User: The target is an alanyl-tRNA editing protein from Alcaligenaceae.

Target sequence: MRATVKRYYEDTDAIKCKAKIVKIHDSALELDQTIAYPEGGGQEGDQGRIHLCKNPSMTISFHDTQLSMATPVFIENYPGVKSGGIILHHISNKEQLNKFKVGDEVLIEIDIDRRKNMSLHHTAAHVVYWAVDMCRPGVVNHTIGCHIKTDSARLDFAIEDRFSQDDIQEIEKLSNQLIKAGHPIIMRLREDYYDVRYWECNGYVIPCGGTHVKNTKELSPLKLQRKNIGKGKERLIFSSRTNL

Starting minibinder: QSEAELIEEEVLAGKISRFFRGSDEMEEKGDRFLAARDEDEQFAVLAEAYPEYEPETIRRALRVALAEHRERLARR

Folding the sequences together gives this model.
Amino acid sequence: MRATVKRYYEDTDAIKCKAKIVKIHDSALELDQTIAYPEGGGQEGDQGRIHLCKNPSMTISFHDTQLSMATPVFIENYPGVKSGGIILHHISNKEQLNKFKVGDEVLIEIDIDRRKNMSLHHTAAHVVYWAVDMCRPGVVNHTIGCHIKTDSARLDFAIEDRFSQDDIQEIEKLSNQLIKAGHPIIMRLREDYYDVRYWECNGYVIPCGGTHVKNTKELSPLKLQRKNIGKGKERLIFSSRTNL
Amino acid sequence: QSEAELIEEEVLAGKISRFFRGSDEMEEKGDRFLAARDEDEQFAVLAEAYPEYEPETIRRALRVALAEHRERLARR
């Protein structure tokens, strides 16, 4: 099956990558390889620019990155894990696609500051997820949503027993204790795959192919906000900054 | 159904899946989607949110997203 080579797994700090256009879609470019992370695991897809190598002033912007035609991978309690597929770079101004053709050599460049904020907030979400599991055992099995943005993240749970103010304070305290302790984050490849990974921190394991910081101490302390988002649905919202 | 149509449908179904949680980007439309009584009302919200897509494509993507949503709930 046709598959895009996923270079973002090799170096999460990479800003630029050479590639070749393999297909031009109505409003997207498909490359043979990319460093652009496609939306997944609640993390928004990368944004950036694609430059024609032979004329770098010929530039097109992409505002989103999406995975398609991927194969599901079974991991108990994690139904969204996928392998393979093609990566589509969705073009902001599709009229500019006429400047490019199949076989063109290009340089793809991502918005690295946006990517770093995504990585920060994705890690924050896993820290909060861990703290929820410590404070309210079993609640994480009822996770119904996750959204990782540049300026915040959220976790959604289907639970009838709402988070109390004491729960929120304890989850926040545990999260901030893990941050202050400064634990390394290890992204481990599943043996059978080149693109299925586990996030490991402080003995806790989450199947995740997203981007993360390297140590929990890189996060500033979190402040949690609770919202009820409908009958039996609870949302935790939080944000962080780079802790220098 | 062509490859292009399948890709478009799959990508749109992914976007629609966010609405089951109340979309942050489209708060008013997210609220209306969650309050919708049936698939036709859900479609009407999505047609406003994604006017660049053909109605038939929106309906197919909505059905894909609904099937996936029901599957996720059943596993929990």

Reply: All structures and binding effects discussed here are predicted, not measured.

User: Binder Glu3, in helix 1, forms salt bridges with target Arg2 and Lys23 and rests against Met69. Is Glu3Ser predicted to bind worse than the starting design?

Reply: Yes, far worse. No reliable bound pose emerges, probably because a short, neutral serine cannot replace those salt bridges. The starting design remains the current lead.

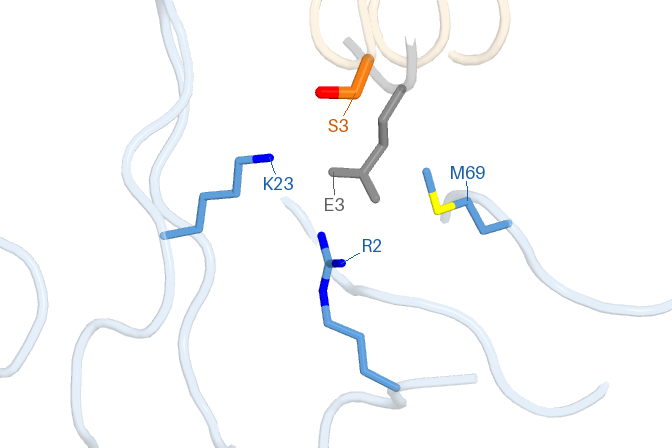
Glu3Ser near target Arg2, Lys23 and Met69, with the old side chain gray, the new one orange and target residues blue. Only one of the repeated predictions is pictured each time, with dashes for its possible hydrogen bonds; only those that persist from model to model count as bonds in the text.

User: Binder Glu10 hydrogen-bonds to target Ser68 and the Met69 backbone, while binder Arg21 touches target Gly145 and bonds through its backbone to Arg235. Does Glu10Ser/Arg21Met make the binder less sticky?

Reply: No, it is predicted to be about equally sticky, and is not kept. Ser10 retains the Ser68 bond but loses Met69, while Met21 preserves both contacts, suggesting neither charge is essential here.

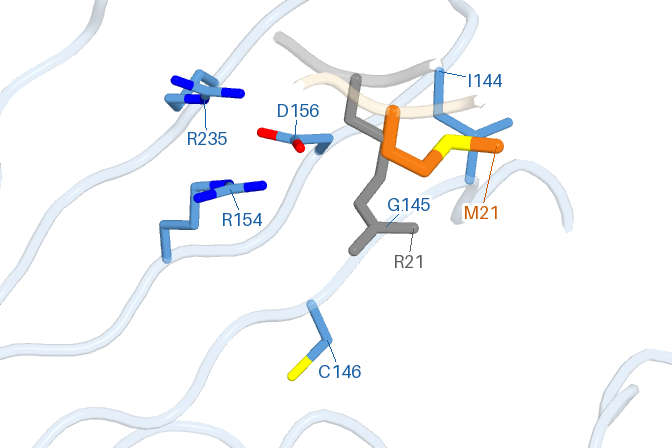
Arg21Met near target Gly145 and Arg235.

User: The binder's terminal Arg76 hydrogen-bonds to the backbone of target Thr143. Which way does Arg76Ile move binding?

Reply: Neither way appreciably, by prediction, so the current lead stands. Isoleucine lies against target Asn141 and His142, perhaps offsetting the lost bond.

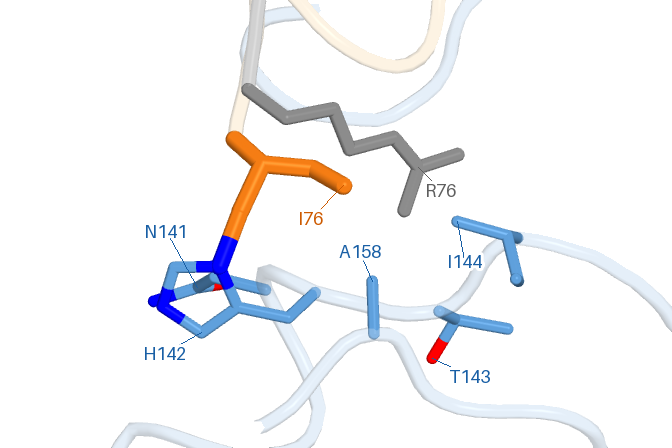
Arg76Ile near target Asn141, His142 and Thr143.

User: How would you describe the impact of Glu10Asp, at the binder position touching target Ser68 and Met69?

Reply: Positive, according to the prediction, and this design becomes the current lead. Aspartate keeps the same contacts, while binder Arg21, Gly22 and Arg75 gain contacts with target Ile144, Arg235 and Phe74, respectively. The shorter side chain may let the binder settle more snugly.

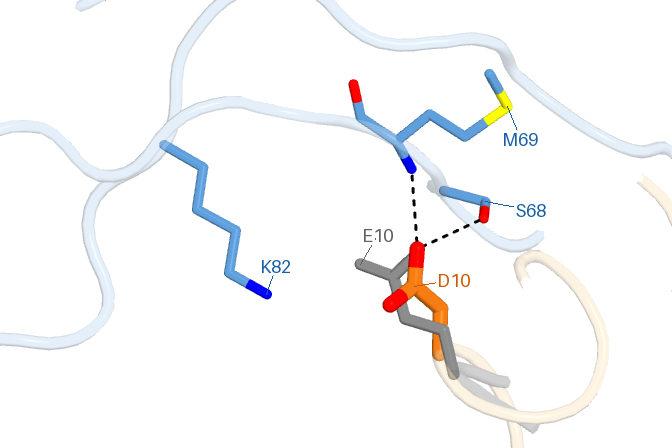
Glu10Asp near target Ser68 and Met69.

User: Binder Arg76 now leans on target His142. True or false: with Arg76Gln, the design no longer binds as well as the current lead.

Reply: False; predicted binding is comparable. Glutamine finds no lasting partner, so this terminal side chain seems to matter little. Arg76 stays.

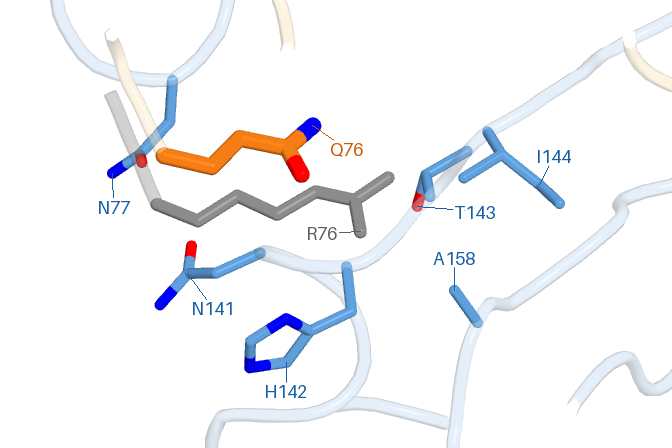
Arg76Gln near target Asn141, His142 and Thr143.

User: Binder Glu3 pairs with target Arg2 and Lys23, whereas binder Glu25, in a loop, only grazes target His147. Is Glu3Pro/Glu25Gly worse at binding?

Reply: Yes, it is predicted to be much worse, with no dependable pose. Proline removes the charge and may disturb helix 1, though Glu25Gly could also contribute.

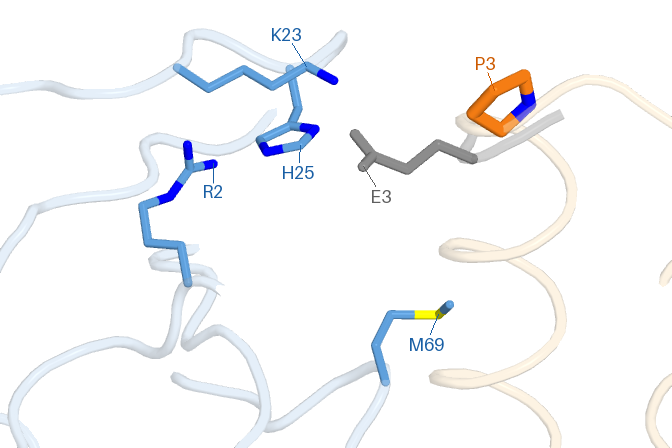
Glu3Pro near target Arg2, Lys23 and Met69.

User: In helix 1, binder Ile7 nestles among target Ser68, Met69, Ile86 and Leu88, and binder Phe20 brushes target Ile144. Is Ile7Met/Phe20Ile less sticky?

Reply: Yes, less sticky in the model. Met7 reaches target His25 but leaves Leu88, and Ile20 makes no stable contact. The binder shifts, and its Arg21 loses target Ile144 and Gly145. Either mutation might unsettle the helix's fit.

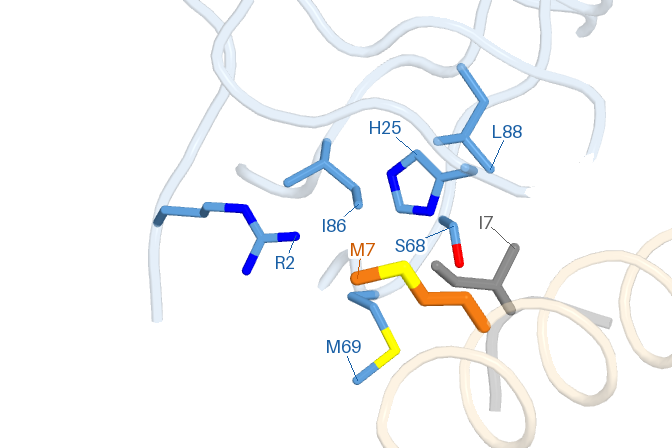
Ile7Met near target His25, Met69, Ile86 and Leu88.

User: Binder Val11 sits against target Gln66, while binder Lys29, in helix 2, has no regular target partner. In which direction does Val11Thr/Lys29Leu take binding?

Reply: Downward: predicted binding deteriorates. Thr11 only skims target Gln66 and His90, and binder Ile7 loses target Ser68. The more polar threonine may pack less well, but its effect cannot be separated from Lys29Leu.

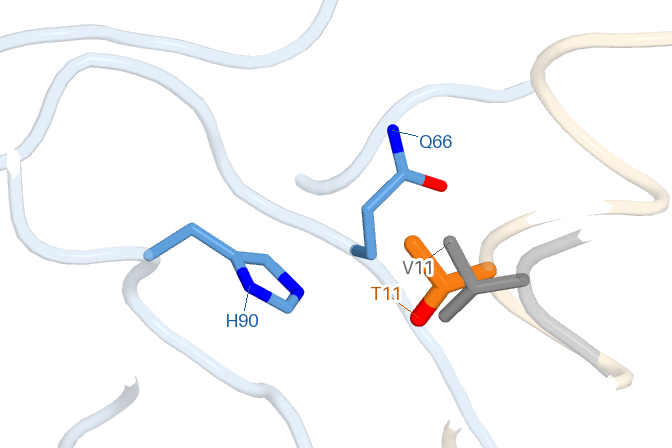
Val11Thr near target Gln66 and His90.

User: Binder Arg18, in helix 1, forms a salt bridge with target Glu39. What is the impact of Arg18Tyr?

Reply: Negative, the prediction suggests. Tyrosine hydrogen-bonds to Glu39 and lies against it and target His147, but this apparently does not make up for the lost charge pair.

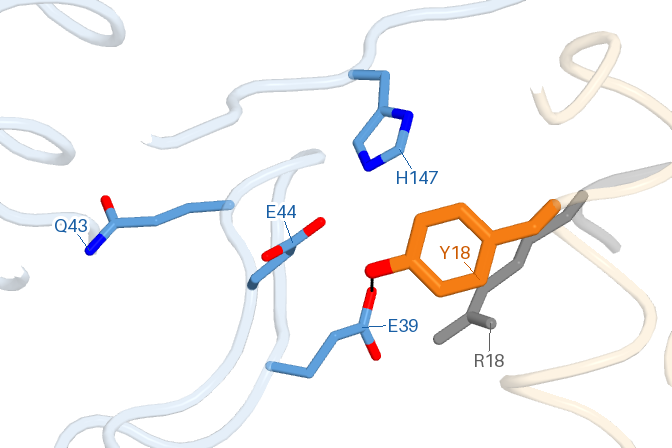
Arg18Tyr near target Glu39 and His147.

User: Binder Glu68, in helix 4, lightly touches target Pro79 and Gly80. True or false: Glu68Pro binds less well than the current lead.

Reply: True, as modelled. Proline meets target Pro79, but the binder repositions and its Ile7 loses target Ser68, Met69 and Ile86. Proline may distort helix 4, with consequences across the interface.

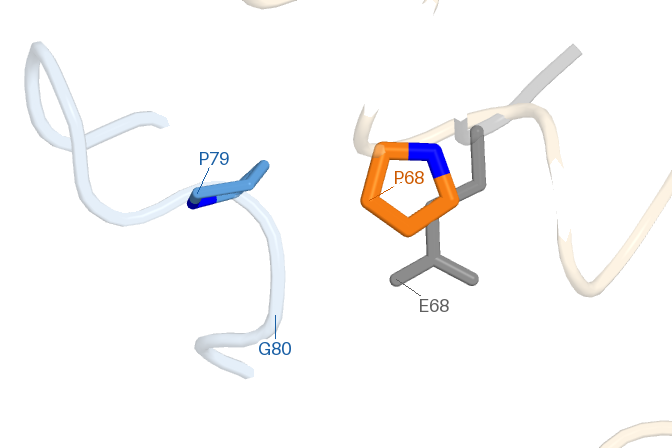
Glu68Pro near target Pro79 and Gly80.

User: Arg75, in the binder's tail, rests on target Phe74 and Pro79. Is Arg75Tyr worse at binding?

Reply: No, the predictions are comparable. Tyrosine keeps both partners and adds target Asn77, so either large side chain seems to suit this surface. The Glu10Asp design remains the current lead.

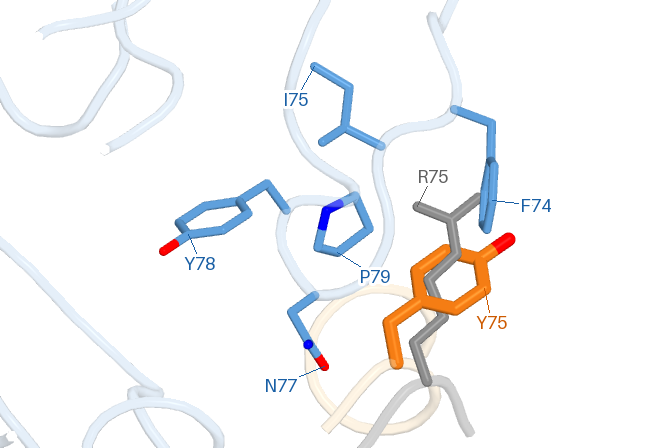
Arg75Tyr near target Phe74, Asn77 and Pro79.

User: Binder Gly14, in helix 1, has no consistent target contact. Does Gly14Thr make the binder less sticky?

Reply: No, it is predicted to be stickier and becomes the current lead. Threonine reaches target Glu39, while binder Leu6 and Val11 gain target Met69 and His90, respectively. A small side chain plausibly fills space that glycine leaves empty.

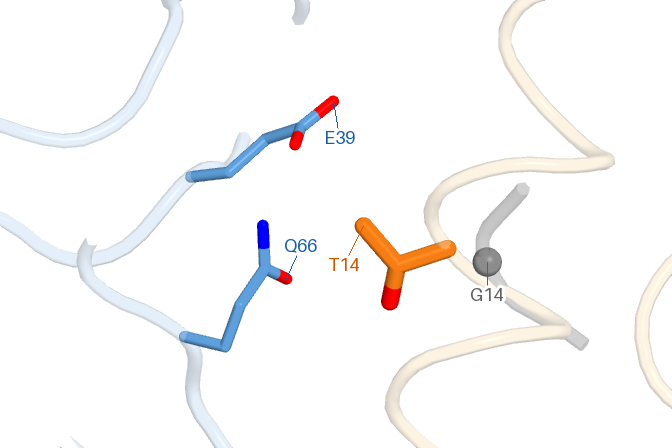
Gly14Thr near target Glu39 and Gln66.

User: Asp24, in a binder loop, forms salt bridges with target Lys149 and Arg154. Which way does binding go with Asp24Ser?

Reply: Downward, by prediction. Serine keeps only a faint contact with Arg154, and binder Arg21 loses target Cys146 and Arg235. The negative charge probably holds this loop against the target's basic patch.

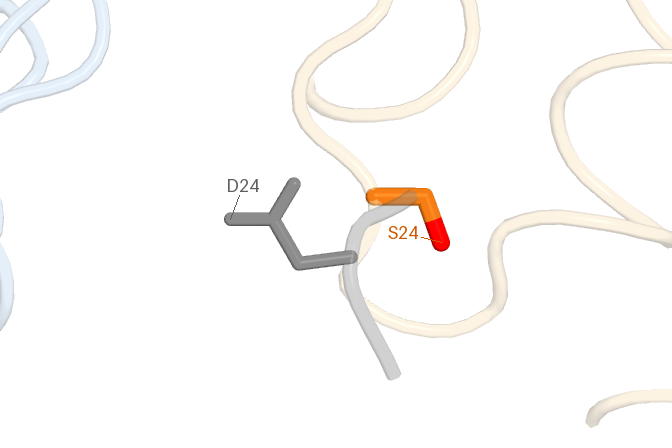
Asp24Ser, with the earlier binder superimposed on the new pose.

User: How does Glu3Val affect binding, given the glutamate's contacts with target Arg2, Lys23 and Met69?

Reply: The predicted effect is strongly negative. Valine loses those partners and merely grazes target Met1. As with serine and proline, the missing negative charge is a likely cause.

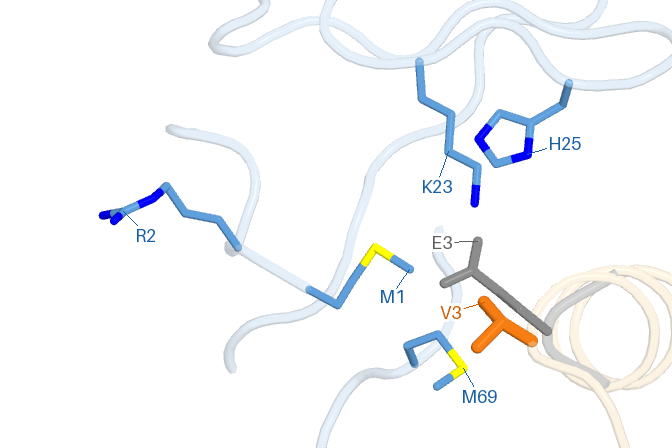
Glu3Val near target Met1, Arg2, Lys23 and Met69.

User: Binder Glu8, in helix 1, has no firm target contact, and binder Glu71, in helix 4, just brushes target Pro79. True or false: Glu8Gln/Glu71Ala weakens binding.

Reply: False; it is predicted to bind better, and both mutations join the current lead. Gln8 still lacks a partner, but Ala71 settles against Pro79. Binder Arg21 gains target Ile144 and Asp156, and binder Arg75 bonds to the backbone of target Asn77. Alanine may allow a closer approach, though neither mutation is tested alone.

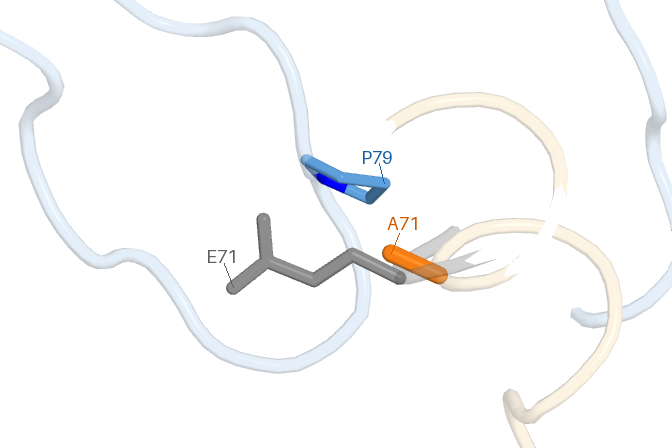
Glu71Ala near target Pro79.

User: Binder Ile7 lies against target Ile86 and Leu88, and binder Val11 against target Gln66. Is Ile7Lys/Val11Ile worse than the current lead?

Reply: Yes, predicted binding is far worse, and no trustworthy pose appears. Placing a charge against that hydrophobic patch is probably costly, although the larger Ile11 might also crowd the interface.

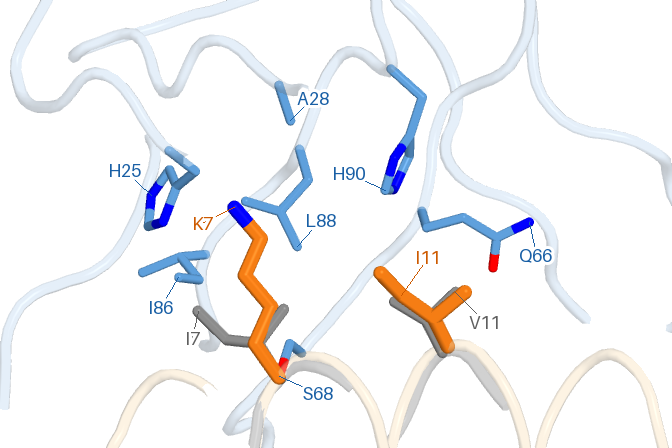
Ile7Lys/Val11Ile superimposed on the earlier design's pose, near target Gln66, Ile86 and Leu88.

User: Binder Thr14 touches target Glu39. Is the design less sticky with Thr14His?

Reply: Yes, much less sticky in the prediction. Histidine trades Glu39 for a hydrogen bond to target Gln66, while binder Leu6, Arg21 and Arg72 lose target Met69, Asp156 and Ile144, respectively. The ring may be too bulky where threonine fits.

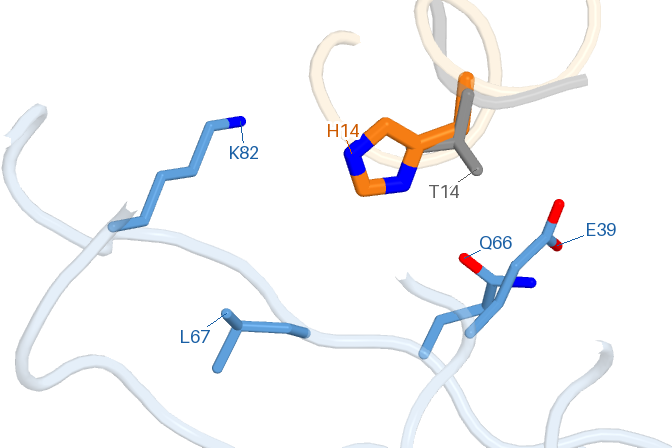
Thr14His near target Glu39 and Gln66.

User: Binder Arg21 contacts target Ile144, Gly145, Cys146, Asp156 and Arg235, while binder Leu34, in helix 2, skims target Lys233. In which direction does Arg21His/Leu34Tyr move binding?

Reply: Downward, as computed. His21 loses Gly145 and the hydrogen bond to the Cys146 backbone, gaining target Ile229 and Lys233. Tyr34 bonds to the backbones of target Ile229 and Gly230, but binder Ala71 loses target Pro79. The new contacts seemingly fail to cover the losses, and either mutation could be responsible.

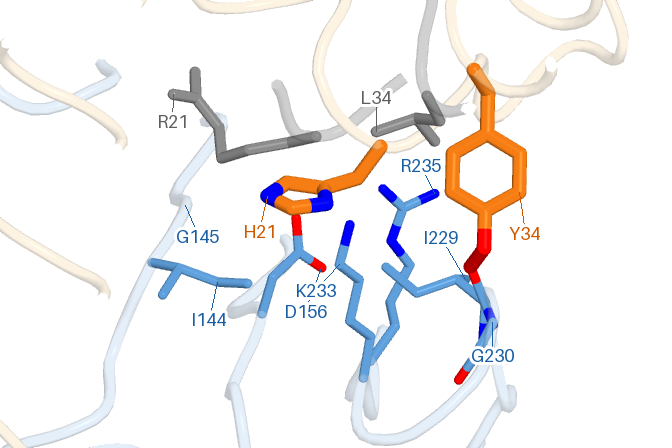
Arg21His/Leu34Tyr near target Ile144, Asp156, Ile229, Gly230 and Lys233.

User: Which design is best overall, and what does this target want from a binder?

Reply: The best carries Glu8Gln/Glu10Asp/Gly14Thr/Glu71Ala. It is predicted to bind far better than the start, with a confidently modelled interface.

Final sequence: QSEAELIQEDVLATKISRFFRGSDEMEEKGDRFLAARDEDEQFAVLAEAYPEYEPETIRRALRVALAEHRARLARR

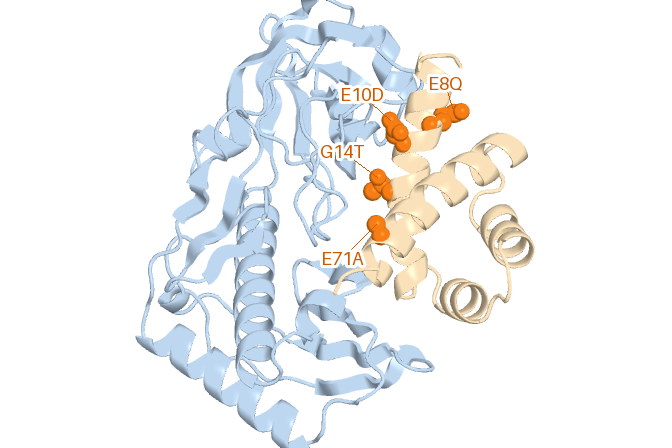
The final complex, with the target pale blue, the binder pale orange and the mutated side chains as orange spheres.

The predictions favor an interface carried by helix 1 and the following loop, with complementary charges: binder Glu3 against target Arg2 and Lys23, binder Arg18 against target Glu39, and binder Asp24 against target Lys149 and Arg154. Along that helix they favor the shorter aspartate at position 10 and a compact threonine at 14. Paired mutations suggest, less firmly, keeping the binder's hydrophobic Ile7 and Val11, a long side chain at 21, and alanine at 71 together with glutamine at 8. Binder positions 75 and 76 tolerate the replacements tried.

The predictions argue against neutralizing binder positions 3, 18 or 24, putting a charge at 7 or a bulky ring at 14, and introducing proline into the contacting helices.